# Reading an antibody interface with a nucleotidyl transferase domain protein

The target is a polymerase nucleotidyl transferase domain-containing protein from the Parcubacteria group: MSEKEKTSQIIKETLIKNGADFVALFGSFARGNEKAGSDVDILVNFKKPISLFDHAGIEIDLENKTGRKVDLVTEKSLSKYMRPFIMNELVTLYEGR

The starting binder is an antibody Fv: VH: QVQLQESGPGLVKPSETLSLTCTVSGFISFTEVFHWVRQAPGKGLEWLGVIDGYGVAYYNTPFTSRLTISVDTSKNQFSLKLSSVTAADTAVYYCARPNGGPLLHWGQGTLVTVSS VL: EIVLTQSPDFQSVTPKEKVTITCRASQSVDDVLHWYQQKPDQSPKLLIKHANQLQSGIPSRFSGSGSGTDFTLTINSLEAEDAATYYCQQTNTIQQTFGQGTKLEIK

The two are predicted to dock like this:
């Protein structure tokens, strides 16, 4: 299992445990051209709203487990301006809704 | 296996509206986007537009006055309407779905002929 | 609009030869350029994504290179089944564009 596949599995499992019903990658990690030290950009939806504290805690947990900086973006926080770029490049890890 | 299938009339008269539907296997997720691409006989591929599961669409600039793309999540379908057609709109029309940027899943295509 | 210009428009090729097709963008598309193969009466098939990444299931004789404005698709040992039309596509902008196509025929 490649490092990318291991990282993706960690992200999927962690977010499902925290109540996510949708998990996807975007950015360089989704495109497959990530470099050492590249952030992991994640689009997520949670079944129930989470606090800013819980959101930050999940990001830190993912960073500890993956060894990479994580940008955890919820669907509700996604601007209409950014949506076409992000949605077009998504690689879905989990769809549970 | 993701499957996409275009359907609609094969013949449309000039000045009328071309109307096509793409049926998606399974259900349409709100985070997915779907594209329409066409190809005139013997010509290259032409991108028409994209729509997301919320119904927000973006169109290729020359088509903004004539083209409408819509989605019906209850039917797992998205649709294309092109108004005021001419013979120049004769083409094979494809629906397609990206994976990580490029279009990975394509429908089989449907030929629409505009003829008087 | 970003214009993609492919070269050549048409090439007659011999099996086992190395074939090179180019795609030039009117402005930088970084590495967000993809290659498709289309055979008659078929839908396009993704070959290469993001300039140089071989799509799953595509033979290793296909490869891609380039970044910015100049991109190349290479077929290292042409096979008869590779007779097709090839398109580049950029998705670096919301206005996506395709090259005009390059048709390969077997001599």
């Amino acid at each position: 299992m490649s490092e990318k596949e291991k990282t993706s599995q960690i992200i999927k499992e962690t977010l499902i445990k925290n109540g996510a019903d949708f998990v996807a990658l975007f950015g360089s990690f989704a495109r497959g051209n990530e470099k050492a030290g590249s952030d992991v950009d994640i689009l997520v939806n949670f079944k129930k709203p989470i606090s800013l504290f819980d959101h930050a805690g999940i990001e830190i947990d993912l960073e500890n487990k993956t060894g990479r900086k994580v940008d955890l973006v919820t669907e509700k926080s996604l601007s209409k301006y950014m949506r076409p770029f992000i949605m077009n490049e998504l690689v879905t890890l989990y769809e549970g809704r | 296996q993701v499957q996409l299938q275009e359907s609609g009339p094969g013949l449309v008269k000039p000045s009328e509206t071309l109307s096509l539907t793409c049926t998606v296997s399974g259900f349409i997720s709100f985070t997915e986007v779907f594209h329409w691409v066409r190809q005139a006989p013997g010509k290259g591929l032409e991108w028409l537009g994209v729509i997301d599961g919320y119904g927000v669409a973006y169109y290729n600039t020359p088509f903004t006055s004539r083209l409408t793309i819509s989605v019906d999540t209850s039917k797992n379908q998205f649709s294309l309407k092109l108004s005021s057609v001419t013979a120049a709109d004769t083409a094979v029309y494809y629906c397609a779905r990206p994976n990580g940027g490029p279009l990975l899943h394509w429908g089989q295509g449907t030929l629409v002929t505009v003829s008087s | 609009e970003i214009v993609l210009t492919q070269s050549p428009d048409f090439q007659s090729v011999t099996p086992k030869e190395k074939v090179t097709i180019t795609c030039r963008a009117s402005q930088s598309v970084d590495d967000v350029l993809h290659w498709y193969q289309q055979k008659p009466d078929q839908s396009p098939k993704l070959l290469i994504k993001h300039a140089n990444q071989l799509q799953s299931g595509i033979p290793s004789r296909f490869s891609g290179s380039g970044s910015g404005t100049d991109f190349t698709l290479t077929i290292n040992s042409l096979e008869a089944e590779d007779a097709a039309t090839y398109y580049c596509q950029q998705t670096n902008t919301i206005q996506q564009t395709f090259g005009q196509g390059t048709k390969l025929e077997i001599k």

The site centres on a largely helical stretch of the target from R83 to L90, flanked by F22 and by R31, G32 and N33. Binder residues carry H: or L: for the heavy or light chain, each numbered sequentially; target residues have no prefix.

Every structure and binding outcome here comes from computation rather than experiment. Each variant is built on, and compared with, the best design so far, the baseline.

## 1. H:G101->V and L:D31->Y

The backbone of H:G101 hydrogen-bonds to N88, while L:D31 bonds to N33. Is predicted binding better after these substitutions, or not?

Result: Not. It is far worse, and no reliable pose emerges. Valine may crowd the close approach to N88, though the tyrosine could also be responsible.

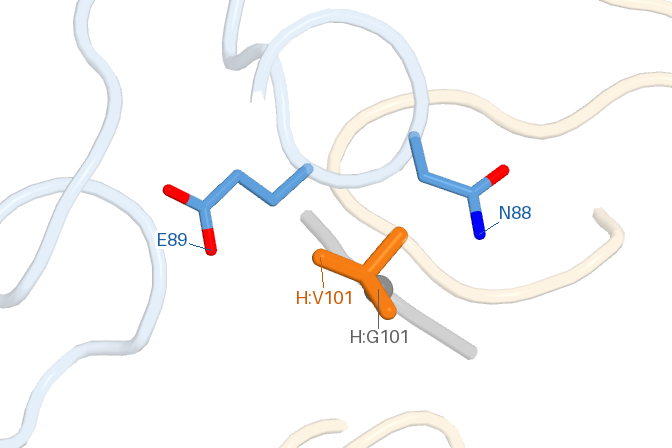
H:G101->V is shown with the old residue gray, the new one orange, and target N88 and E89 blue. Throughout, dashed lines are the polar contacts of just the one model drawn; some don't hold up in repeat predictions, and the text doesn't count them.

## 2. H:F27->Y and H:S29->M

Both original residues only graze E95. Does replacing them favour or disfavour binding?

Result: Neither, by prediction, so the baseline stays. H:M29 rests against E95 and H:Y27 finds no lasting partner. H:F30 and H:Y54 also gain contacts, but added contact need not bring improvement.

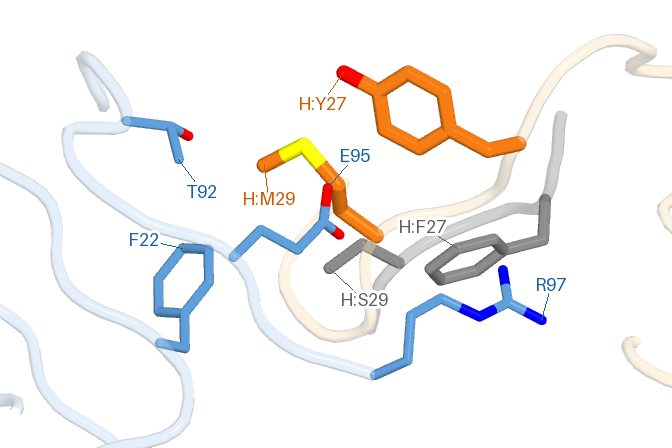
H:S29->M and H:F27->Y appear with target F22, T92, E95 and R97.

## 3. H:G101->Q

Here the glycine bonded to N88 changes alone. How does the variant compare with the baseline?

Result: It is predicted to bind worse and cannot be placed with confidence. A long side chain probably fits poorly where the backbone comes so near the target.

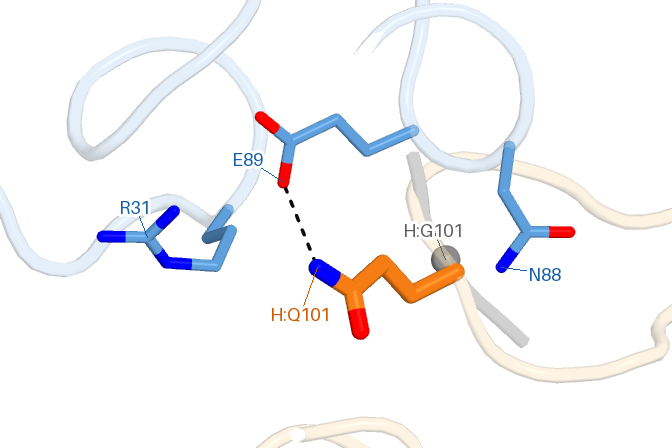
H:G101->Q appears with target R31, N88 and E89.

## 4. H:P98->Y and L:I94->M

H:P98 lies against N88, and L:I94 against P84. Is this pair expected to increase affinity?

Result: No; a large decrease is expected, and the pose is uncertain. Tyrosine may be too bulky beside N88, but the effects of the two substitutions cannot be separated.

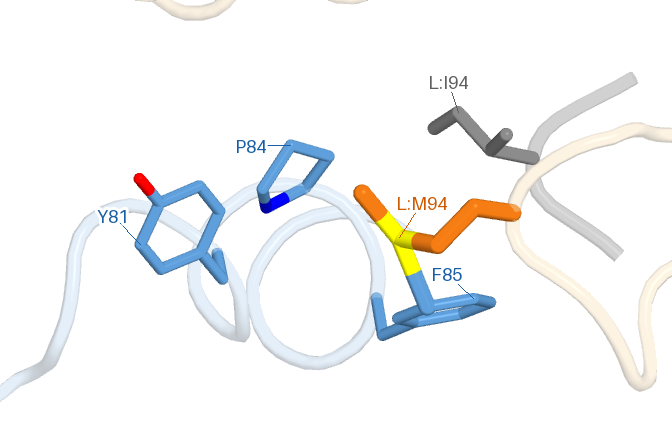
L:I94->M appears with target Y81, P84 and F85.

## 5. H:G100->N

H:G100 shares a backbone hydrogen bond with L90. How would binding shift with asparagine here?

Result: It is predicted to strengthen, and this becomes the baseline. In place of the L90 bond, H:N100 bonds to the backbone of A30 and E89 and touches V91; H:V56 also meets K80. The small amide likely suits the target's exposed backbone groups.

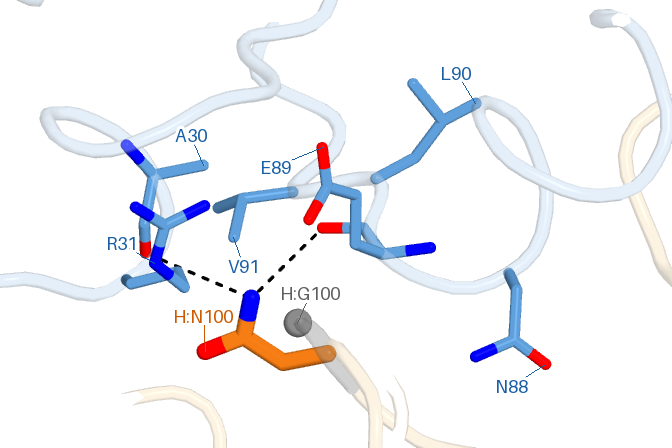
H:G100->N appears with target A30, E89, L90 and V91.

## 6. H:Y54->F

H:Y54 leans on R83. Is removing its hydroxyl expected to enhance or reduce affinity?

Result: It is expected to reduce it sharply, and no dependable pose is found. The R83 contact does not explain why so small a change costs so much.

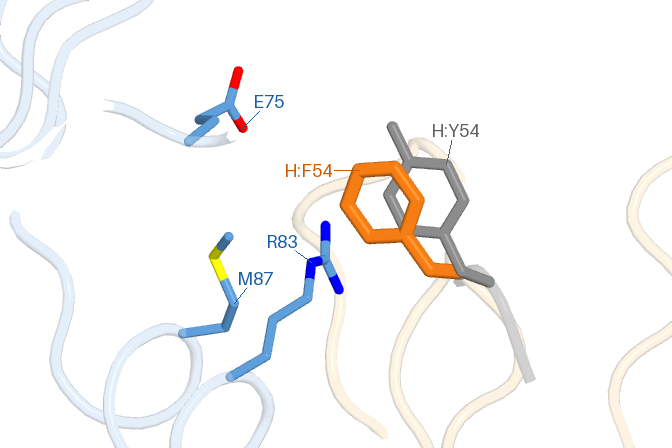
H:Y54->F, laid onto the earlier design's pose, appears with target E75, R83 and M87.

## 7. H:Y58->S

H:Y58 touches P84 in the starting design but has no stable contact in the baseline. Is predicted binding better with serine, or not?

Result: Better, yes, and the substitution is kept. H:S58 only brushes Y81 and P84, so the gain may come from shedding an idle, bulky ring.

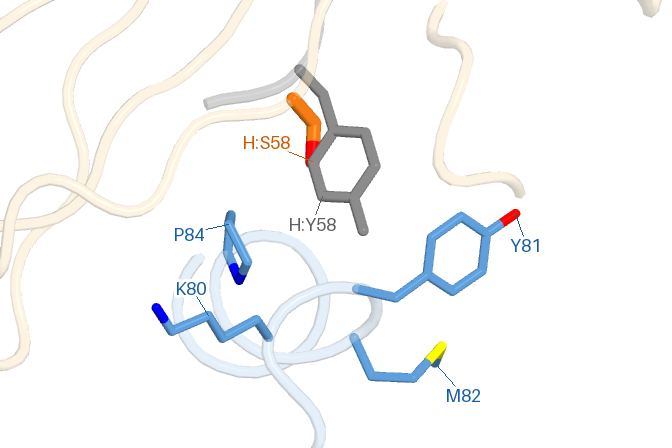
H:Y58->S appears with target K80, Y81, M82 and P84.

## 8. H:V33->T

H:V33 nestles against M87 and N88. Does threonine, similar in shape but polar, favour or disfavour binding?

Result: It strongly disfavours modelled binding. H:T33 still touches M87 and now hydrogen-bonds to N88; elsewhere H:V56 reaches R83 and L:I94 loses Y81. The new bond probably fails to repay the cost of taking a hydroxyl out of water.

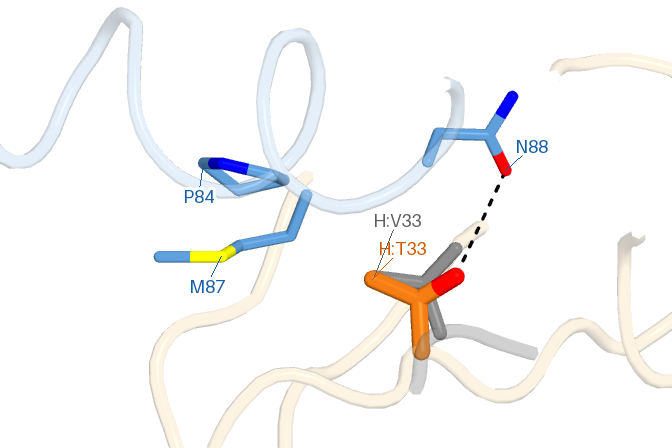
H:V33->T appears with target P84, M87 and N88.

## 9. H:Y54->L and L:D31->T

H:Y54 contacts R83, while L:D31 forms a salt bridge with R31 and bonds to N33. How does this variant compare with the baseline?

Result: It is predicted to bind better, and both substitutions carry forward. H:L54 keeps the R83 contact and L:T31 the N33 bond. The salt bridge goes, as does a bond from L:H50 to the R31 backbone, while H:V33 gains P84. Improved packing may outweigh those losses, but neither substitution can take the credit alone.

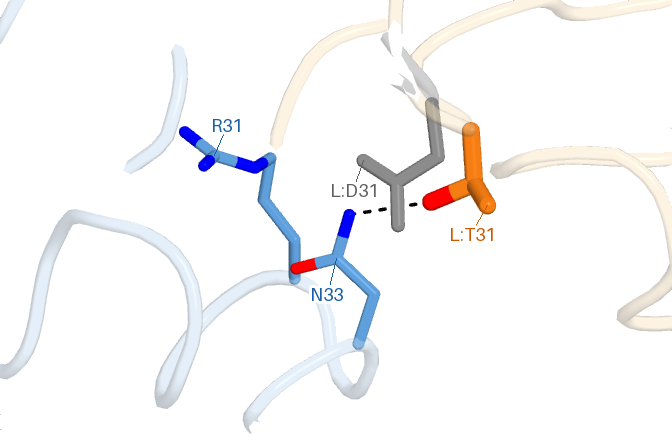
L:D31->T appears with target R31 and N33.

## 10. H:T31->Y and H:N100->W

H:T31 sits against F22 and M87; H:N100 bonds to A30 and E89 and touches V91. Are aromatic replacements expected to increase affinity?

Result: No; a steep decrease is expected. H:Y31 adds contact with E75, while H:W100 retains only V91. Losing the asparagine's bonds is a plausible cause, although the tyrosine may contribute.

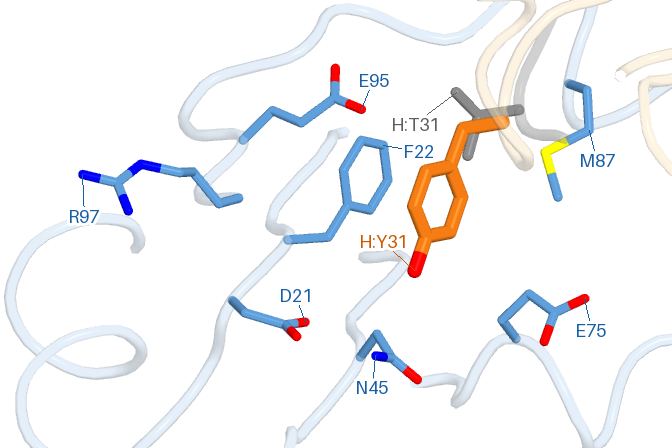
H:T31->Y appears with target F22, E75 and M87.

## 11. H:L54->N

H:L54 lies alongside R83. How would binding shift with a polar residue of similar size?

Result: Predicted binding hardly shifts, and leucine stays. H:N54 also contacts R83, and nearby binder residues gain some packing. The position apparently needs neither a ring nor a hydroxyl, which leaves the phenylalanine result unexplained.

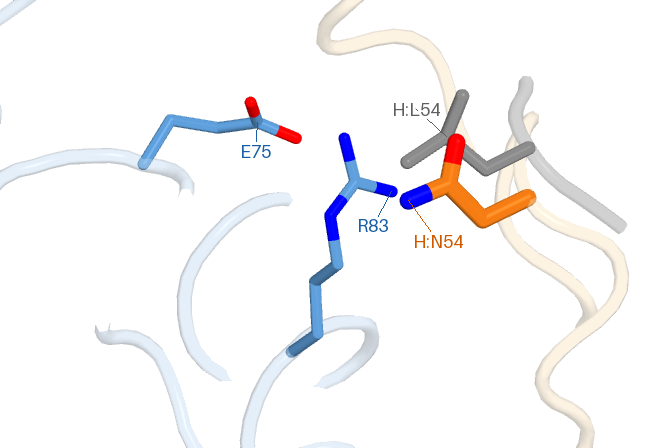
H:L54->N appears with target E75 and R83.

## 12. H:G101->A

H:G101 still holds N88 through its backbone. Is adding a methyl group expected to enhance or reduce affinity?

Result: It is expected to do neither, so glycine stays. H:A101 preserves the N88 bonds and touches E89, while H:V33 loses P84. There seems to be room for a very small side chain.

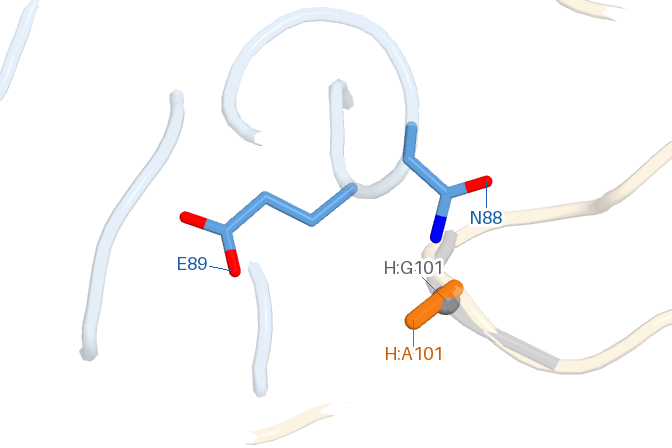
H:G101->A appears with target N88 and E89.

## 13. H:P98->Q

H:P98 presses against N88. Is predicted binding better with glutamine, or not?

Result: Not. It is much worse. H:Q98 bonds to the backbone of M87 and N88, and other contacts form, but H:H35 loses its bond to N88 and H:V33 loses P84 and N88. The gains appear too weak to offset this disruption.

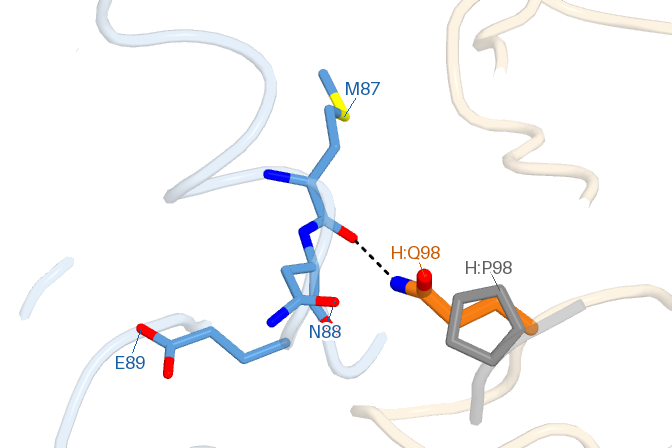
H:P98->Q appears with target M87, N88 and E89.

## 14. H:T31->S and H:G101->D

H:T31 contacts F22 and M87, and H:G101 bonds to N88. Does this pair favour or disfavour binding?

Result: It heavily disfavours computed binding. H:S31 loses M87, though H:F30 picks up F22 and M87. H:D101 keeps and adds bonding to N88 but brings its negative charge near E89. Repulsion is a likely cause, with the serine's share unknown.

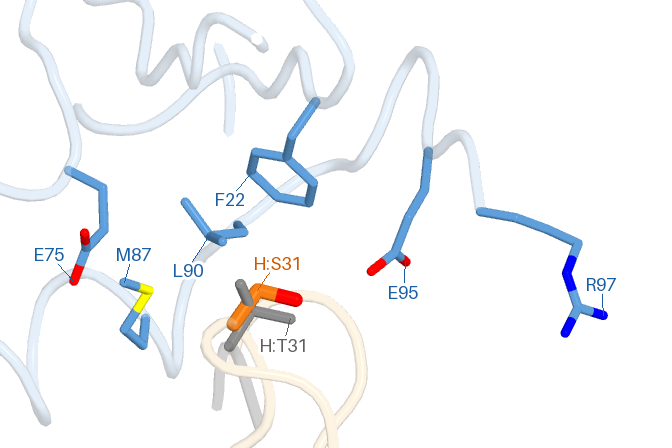
H:T31->S appears with target F22, E75, M87 and L90.

## 15. H:F30->D

H:F30 hydrogen-bonds to R83 through its own backbone. With aspartate here, how does the binder compare with the baseline?

Result: It is predicted to bind comparably, and the baseline stands. The bond survives, although H:D52 loses its packing against R83. The side chain probably matters little because the backbone makes the contact.

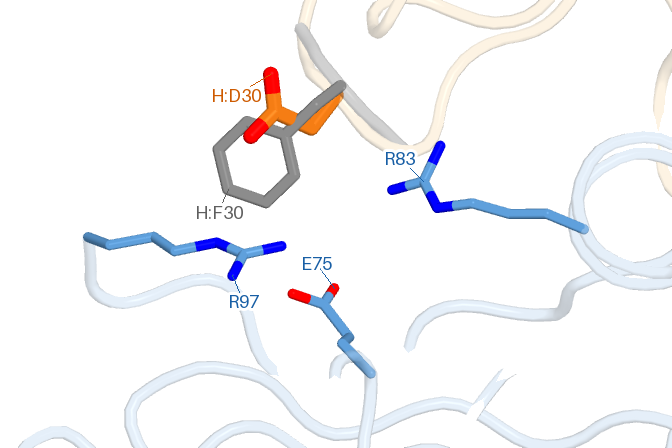
H:F30->D appears with target E75, R83 and R97.

## What the target asks of a binder

The best-ranked design carries H:G100->N, H:Y58->S, H:Y54->L and L:D31->T. It is predicted to bind far better than the start, with a confidently modelled interface.

Its sequence is: VH: QVQLQESGPGLVKPSETLSLTCTVSGFISFTEVFHWVRQAPGKGLEWLGVIDGLGVASYNTPFTSRLTISVDTSKNQFSLKLSSVTAADTAVYYCARPNNGPLLHWGQGTLVTVSS VL: EIVLTQSPDFQSVTPKEKVTITCRASQSVDTVLHWYQQKPDQSPKLLIKHANQLQSGIPSRFSGSGSGTDFTLTINSLEAEDAATYYCQQTNTIQQTFGQGTKLEIK

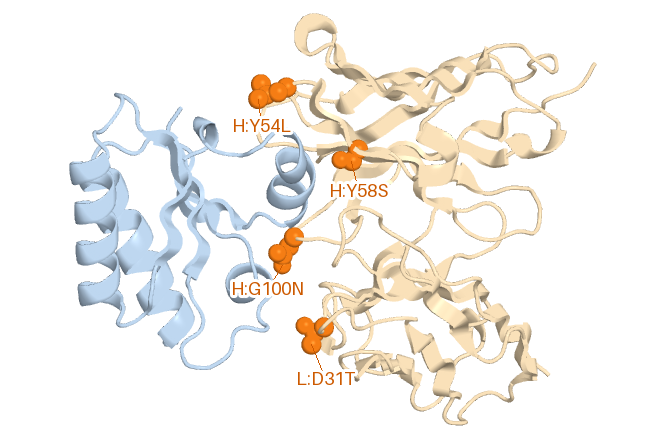
The whole final complex shows the target pale blue, the binder pale orange, and side chains that differ from the start as orange spheres.

The predictions favour a close fit around N88: nonpolar valine at H:33, proline at H:98, a hydrogen bond from H:H35, and glycine or alanine at H:101. Beside them, asparagine at H:100 reaches the target's backbone, while at H:58 a small serine is preferred to tyrosine.

Around this core, H:T31 covers F22 and M87. R83 takes a salt bridge from H:D52 and packing from H:54, where leucine and asparagine serve about equally. In the light chain, L:T31 holds N33, while L:V32, L:H50 and L:Q53 meet R31. Positions H:27, H:29 and H:30 tolerate the replacements tried.

The predictions argue against phenylalanine at H:54, threonine at H:33 and glutamine at H:98 or H:101. Less certainly, since they come only in pairs, they also discourage aromatic bulk at H:98 or H:100 and negative charge beside E89. Above all, they favour preserving the fit around N88 over adding hydrogen bonds to it.